# Tuning a nanobody against L-rhamnose mutarotase

The target, L-rhamnose mutarotase from Actinomycetes: MPDPRDDRSETLAWRTRLLPGMEQEYTRVHRRIPEPVADALRAAGVVRWRIWRDGITLFHAIETTDGMAEMGRRMALRGAVDPEWDELIATMVDAAEGSYGSLPLVWGMDARRQFDGGSTAGSD

The starting nanobody, numbered sequentially along its chain: EVQLVESGGGLVQPGRSLTLSCAASGFTVDGFRMGWYRQAPGKQRELVAAIFSDRINYADSVKGRFTISRDNAKNSIYLQMNSLRPEDTALYYCAALHFTIEIMYWGQGTQVTVSS

In silico complex, binder last:
């Protein structure tokens, strides 16, 4: 049962990009990330995080207890958890403009209803 | 609240110099890959210079002319731009990338115009 402070979990989609040729290596190192990194993400409020890859494009879906901004703030205040992991990821990720950002939700459904991209938490 | 605020842009003549500053708040710059990007009208935004840990990278077009630096005490990064050319005219953005969460934060930009 979620803690009352956690009952407003949010799911966000966003896109990142790999440097060309890094597809297999990125997949390999993400079979299991360092456990201290995973623990830090959980402590920052990550409930669920999944990454899909299409060529060099990565699609992320993340569910957080307090939203992406608060999760990001907690991680930023924490500082580096695993500098070697960060340096490894830095060799694979393309920081070109347009490679990072949330994706607007267009449409969704669950077992009970449909909702448009303007829906968040609410009575409907 | 994570914020990046650029300053130091302006109109300068070719061959002159400018220093751009980016003040960060809500995080410490030494934990992020900090960078300067620029976007000229009609072009894609491109990386100019980046600093992460002890590594510095420059775009080929600015090597030898531009220098990025980080001042952890002021929680800021800088871009020293020497020997400016009309081709350097662009809106310059400060950006911060957190590799663990793979989120990039952007400033609003500061305009640099190099013309007679």
């Amino acid at each position: 049962m979620p803690d009352p402070r956690d009952d407003r979990s949010e799911t966000l989609a966003w896109r990142t990009r790999l440097l060309p040729g890094m597809e297999q290596e990125y997949t390999r190192v993400h079979r299991r990330i360092p456990e201290p990194v995973a623990d830090a993400l959980r402590a920052a409020g990550v409930v669920r995080w999944r990454i899909w890859r299409d060529g060099i494009t990565l699609f992320h879906a993340i569910e957080t207890t307090d939203g992406m901004a608060e999760m990001g703030r907690r991680m930023a205040l924490r500082g580096a958890v695993d500098p070697e992991w960060d340096e490894l990821i830095a060799t694979m990720v393309d920081a070109a403009e347009g490679s990072y950002g949330s994706l607007p939700l267009v449409w969704g459904m669950d077992a009970r209803r449909q909702f448009d991209g303007g829906s968040t938490a609410g009575s409907d | 609240e994570v914020q990046l605020v650029e300053s130091g842009g302006g109109l300068v003549q070719p061959g002159r110099s400018l220093t751009l500053s980016c003040a960060a708040s809500g995080f410490t710059v030494d934990g992020f890959r900090m960078g300067w990007y620029r976007q000229a009208p009609g072009k894609q935004r491109e990386l100019v210079a980046a600093i992460f840990s002890d590594r510095i990278n420059y775009a080929d077009s600015v090597k030898g002319r531009f220098t990025i630096s980080r001042d952890n005490a002021k929680n800021s990064i800088y871009l020293q731009m020497n020997s400016l050319r009309p081709e350097d005219t662009a809106l310059y953005y400060c950006a911060a990338l957190h590799f663990t969460i793979e989120i990039m934060y952007w400033g609003q930009g500061t305009q640099v115009t190099v013309s007679s």

Every structure and binding effect described here is predicted by computation rather than measured.

## 1. F32->L/I101->L

Binder F32 rests on target A76, and binder I101 on target W49, M71 and M75. What happens with leucine at both positions?

Prediction: The mutant is computed to be unfavorable, so the start remains the parent sequence. No reliable complex emerges to show which change is responsible.

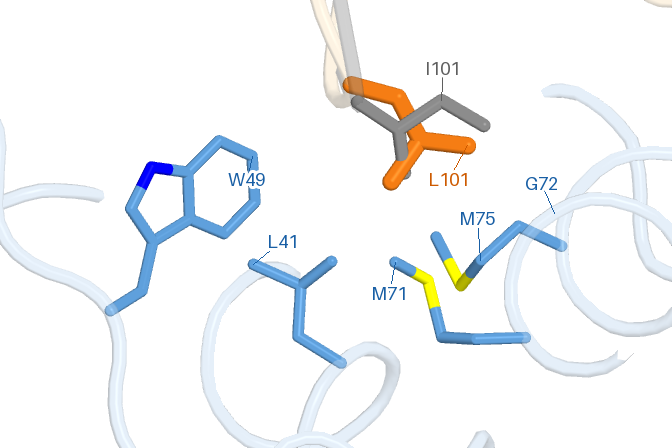
I101->L, with the old side chain gray, the new one orange, and target residues including W49, M71 and M75 blue. These views use one predicted model apiece and draw its polar contacts as dashes; the text counts only contacts that most of the models share.

## 2. F99->L

In CDR3, F99 lies against the target's helical D86, I89 and A90. How does leucine compare?

Prediction: This change is computed to be strongly favorable and enters the parent sequence. Leucine keeps the same partners, while binder R33 gains a hydrogen bond to the target's A90 backbone and binder T100 leaves target L41. A smaller hydrophobic group probably fits this helix better than a ring.

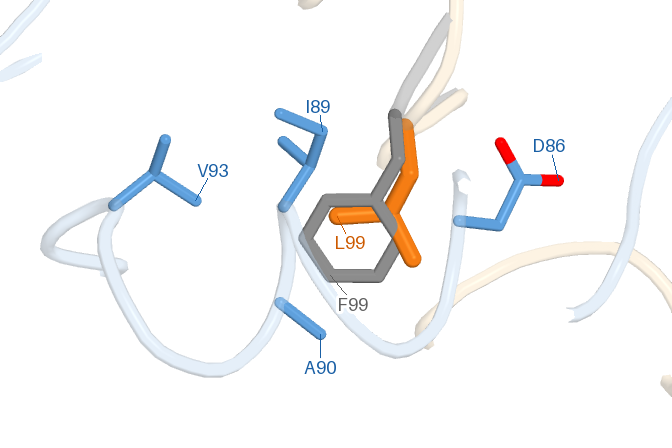
F99->L beside target D86, I89, A90 and V93.

## 3. M104->V

M104 in CDR3 touches the target's loop residue Y100. What does valine do here?

Prediction: Valine is computed to be strongly unfavorable. It still meets target Y100, but binder L97 loses that contact, and binder R33 lets go of target A90 and A95. The short, branched side chain may unsettle its neighbors.

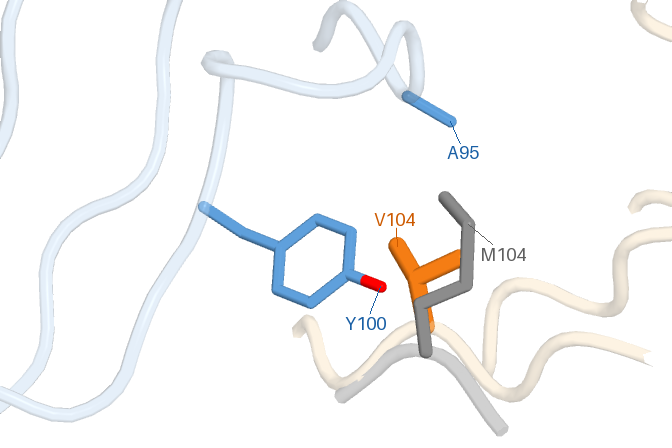
M104->V near target A95 and Y100.

## 4. G31->S/I103->T

G31 in CDR1 has no consistent partner, while I103 in CDR3 contacts target M68. What if both become small and polar?

Prediction: The pair is computed to be favorable and is carried forward. S31 only grazes target G79 and A80, and T103 brushes target W14 and M68. Binder R45 gains a salt bridge to target E97, while packing on target A95 diminishes. These contacts give no clear explanation.

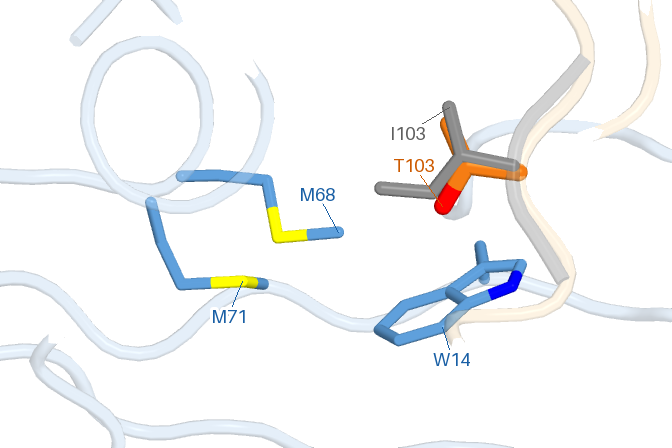
I103->T among target W14, M68 and M71.

## 5. F52->Y/L97->M

F52 in CDR2 covers target D86, E87 and A90, and L97 in CDR3 meets target Y100. How do tyrosine and methionine fare?

Prediction: Together they are computed to be favorable, and both join the parent sequence. Y52 keeps the ring's contacts, and M97 additionally reaches target V93. Binder R33 and H98 gain hydrogen bonds to the target backbone at V93 and M75, respectively, although the R45 salt bridge disappears. Methionine's reach may help, but neither change is tested alone.

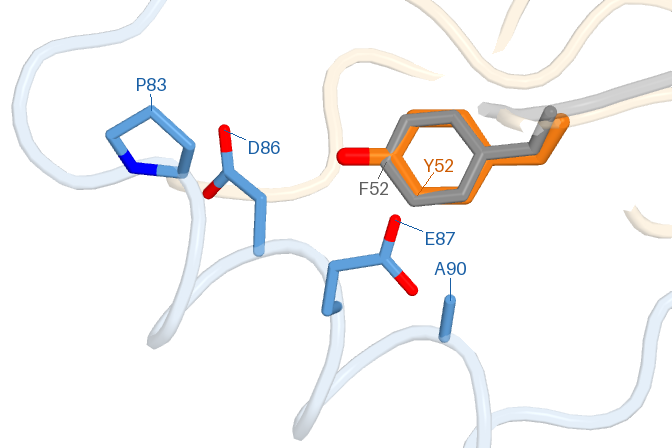
F52->Y beside target P83, D86, E87 and A90.

## 6. Y52->P/L99->G

Binder Y52 and L99 share the target helix around D86 and A90. What follows from proline and glycine?

Prediction: This mutant is computed to be strongly unfavorable. P52 hardly reaches target E87, and G99 offers only a backbone hydrogen bond to target D86. Losing both large side chains probably leaves the helix poorly covered.

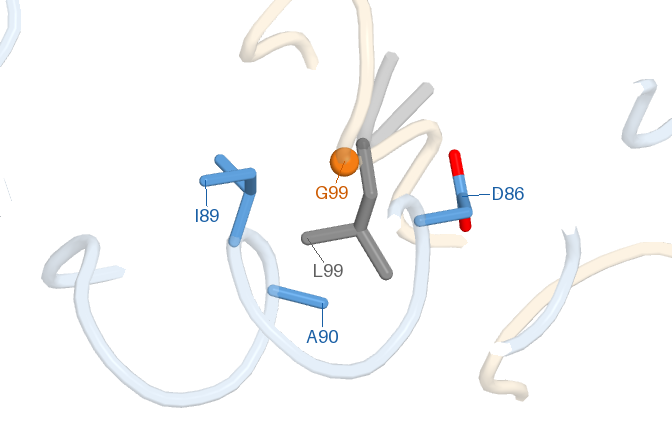
L99->G beside target D86, I89 and A90.

## 7. T103->I

Binder T103 sits against target M68. Does restoring isoleucine matter?

Prediction: The change is computed to be about neutral, and threonine stays. Isoleucine adds contact with target W14 without evident benefit. This hints that S31 contributed in mutant 4, although the surrounding sequence now differs.

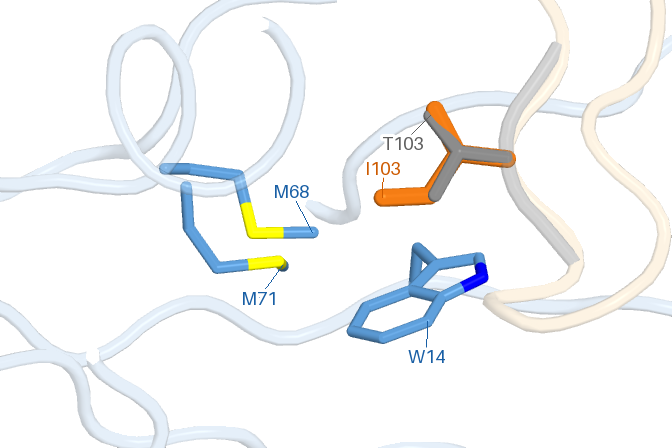
T103->I among target W14, M68 and M71.

## 8. R55->H/L99->K

R55 in CDR2 forms a salt bridge with target E87, and binder L99 touches target D86, I89 and A90. What do histidine and lysine bring?

Prediction: The combination is computed to be strongly unfavorable, with no dependable binding geometry. Histidine is mostly uncharged, and lysine puts charge at a largely nonpolar contact, so either could contribute.

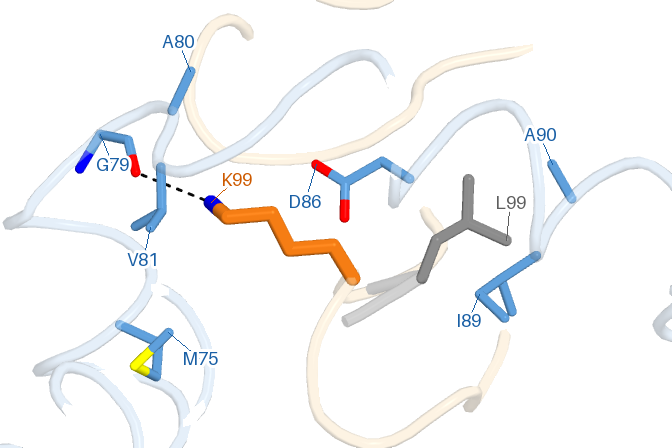
L99->K with target residues including D86, I89 and A90.

## 9. Y52->R

Binder Y52 lies over target A90 and the acidic D86 and E87. How does a positive side chain fare there?

Prediction: Arginine is computed to be strongly unfavorable. It forms a salt bridge with E87, but binder S53, T100 and E102 lose hydrogen bonds to target E87, D86 and T16, respectively. Charge pairing apparently cannot replace the ring's packing.

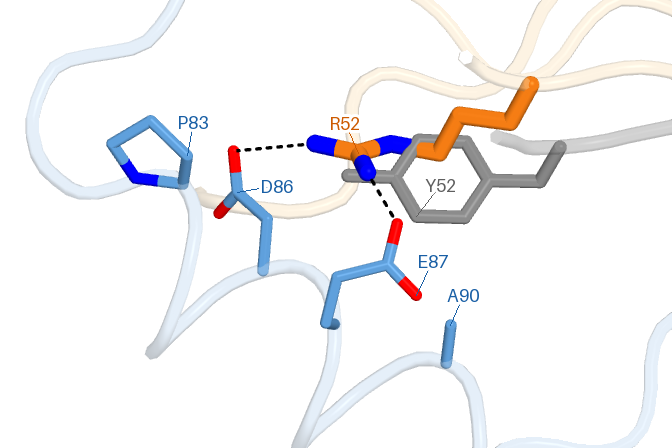
Y52->R beside target P83, D86, E87 and A90.

## 10. H98->Y/E102->K

In CDR3, H98 contacts target M75, while E102 hydrogen-bonds to target W14, T16, Y26 and H60. What comes of a larger ring and a reversed charge?

Prediction: These changes are computed to be strongly unfavorable, and the binder cannot be placed with confidence. Lysine probably cannot sustain glutamate's hydrogen bonds, though tyrosine may also cost something.

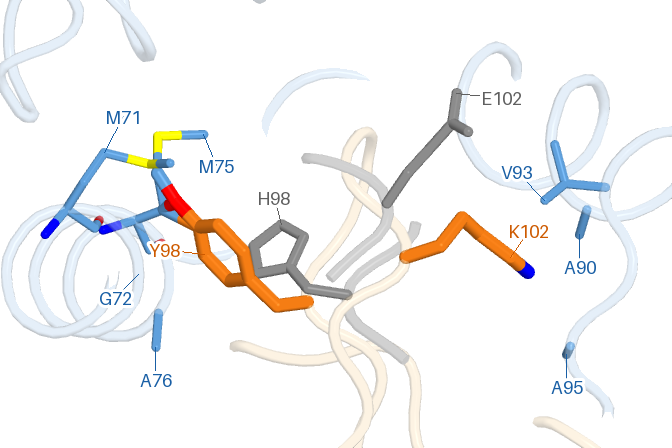
H98->Y/E102->K with target residues including M71, M75 and V93.

## 11. Y52->Q

Binder Y52 presents its ring to target D86, E87 and A90. What about neutral, polar glutamine?

Prediction: Glutamine is computed to be strongly unfavorable and leaves the complex uncertain. Taken with arginine's result and phenylalanine's similar contacts to tyrosine, this suggests the aromatic face matters more than polarity.

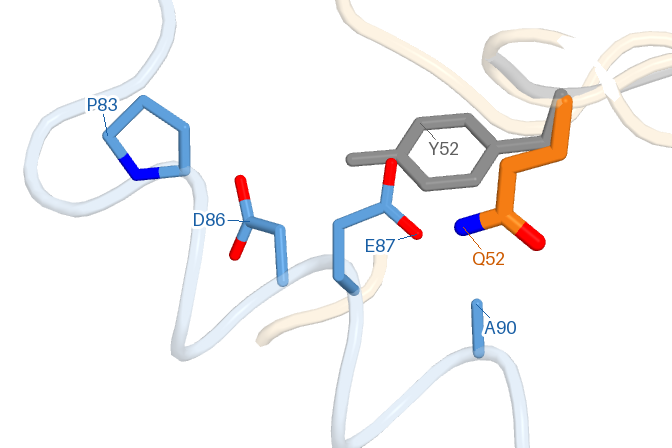
Y52->Q laid onto the parent sequence's pose, beside target P83, D86, E87 and A90.

## 12. M97->I/T100->V

Binder M97 touches target V93 and Y100. Binder T100 rests on target M75 and hydrogen-bonds to target D86. How do two branched hydrophobic residues compare?

Prediction: The pair is computed to be strongly unfavorable. The binder shifts, with I97 meeting target A95 and Y100, and V100 meeting target V37, L41 and M75. The bonds from position 100 to D86 vanish, a plausible cost of removing the hydroxyl, though I97 may share responsibility.

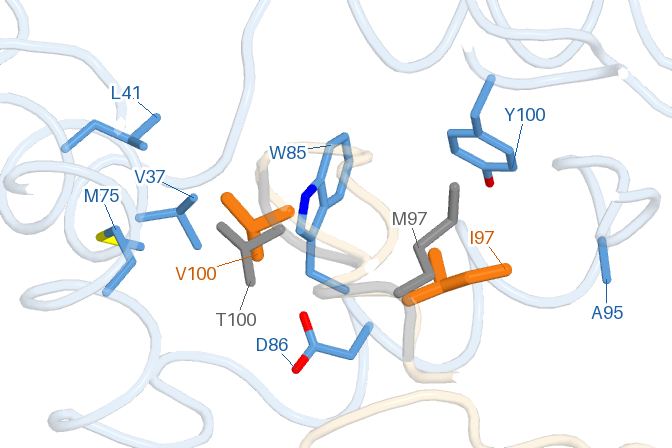
M97->I/T100->V with target residues including L41, M75, D86 and Y100.

## 13. R55->K/T100->I

Binder R55 pairs with target E87, and binder T100 bonds to target D86. What happens with lysine and isoleucine?

Prediction: This mutant is computed to be unfavorable. K55 finds no stable partner, while I100 contacts target V37, L41, M75 and V81 without bonding to D86. The extra nonpolar contact seems not to repay the lost polar interactions.

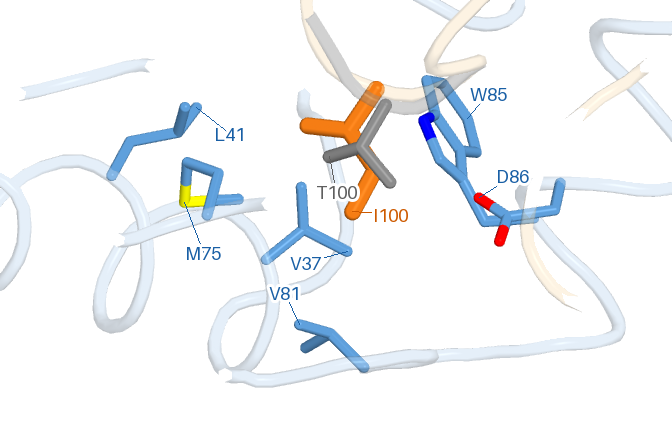
T100->I among target residues including V37, L41, V81 and D86.

## 14. L99->N/I101->V

Binder L99 lies on target D86, I89 and A90, and binder I101 on target W49, M71 and M75. How do asparagine and valine fare?

Prediction: Together they are computed to be strongly unfavorable, and no trustworthy arrangement results. Both reduce nonpolar surface, which may loosen CDR3's seating.

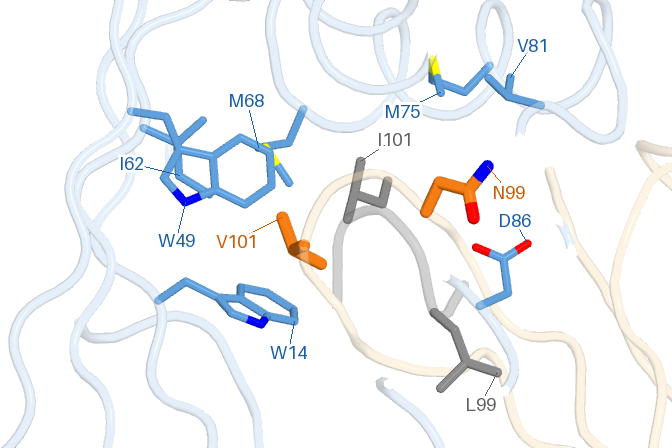
L99->N/I101->V with target residues including W49, M75 and D86.

## 15. L99->V/T103->I

Binder L99 contacts the target helix around I89, and binder T103 touches target M68. What if they become valine and isoleucine?

Prediction: The result is computed to be strongly unfavorable. Since T103->I alone is about neutral, valine is the likely cause. It keeps leucine's partners, but binder R33 loses hydrogen bonds to target A90 and V93, and binder T100 loses its backbone bond to target D86. Branching nearer the backbone may distort the loop.

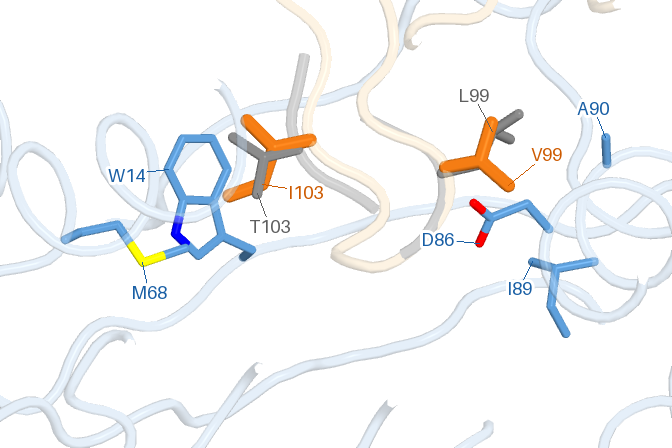
L99->V/T103->I with target W14, M68, D86, I89 and A90.

## 16. E102->D/T103->Q

Binder E102 bonds to target W14, T16, Y26 and H60, while its neighbor T103 meets target M68. What follows from shortening one and lengthening the other?

Prediction: The mutant is computed to be strongly unfavorable. D102 touches target T16 and H60 without the hydrogen bonds, and Q103 only skims M68. Aspartate probably lacks the necessary reach, although its effect is not isolated.

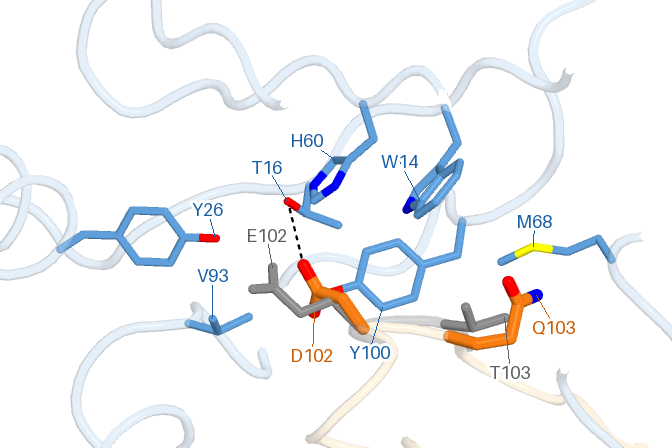
E102->D/T103->Q with target residues including T16, Y26, H60 and M68.

## What the target wants

The best design carries G31->S/F52->Y/L97->M/F99->L/I103->T, a combination computed to be strongly favorable relative to the start.

Its sequence: EVQLVESGGGLVQPGRSLTLSCAASGFTVDSFRMGWYRQAPGKQRELVAAIYSDRINYADSVKGRFTISRDNAKNSIYLQMNSLRPEDTALYYCAAMHLTIETMYWGQGTQVTVSS

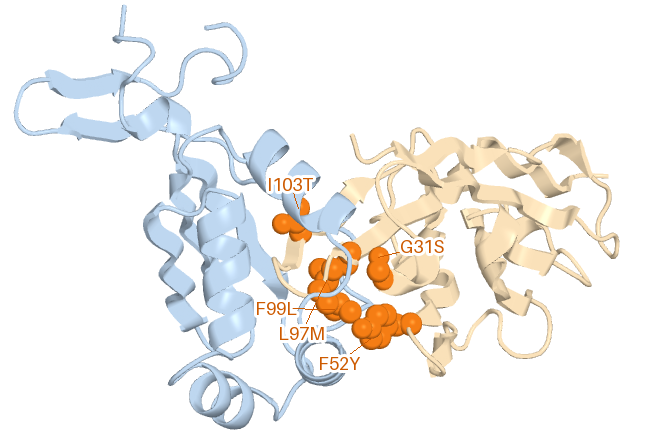
The whole final complex, with the target pale blue, the binder pale orange and side chains differing from the start as orange spheres.

The predictions favor a CDR3 that alternates hydrophobic packing with hydrogen bonding. Leucine at binder position 99, against target I89 and A90, has the clearest support. Paired changes also point to a hydroxyl at 100 for target D86, isoleucine at 101 for target W49, M71 and M75, and glutamate at 102 for target T16, Y26 and H60.

Around this core, the predictions favor an aromatic ring at binder position 52 and methionine at 104, and less certainly methionine at 97 and arginine at 55 opposite target E87. Binder position 103 accepts threonine or isoleucine.

They argue against making binder position 99 smaller than leucine or polar, trading the ring at 52 for a flexible polar chain, removing the hydroxyl at 100, and shortening or reversing the charge of the acid at 102. A new salt bridge or extra packing need not improve predicted binding when existing hydrogen bonds are lost along the way.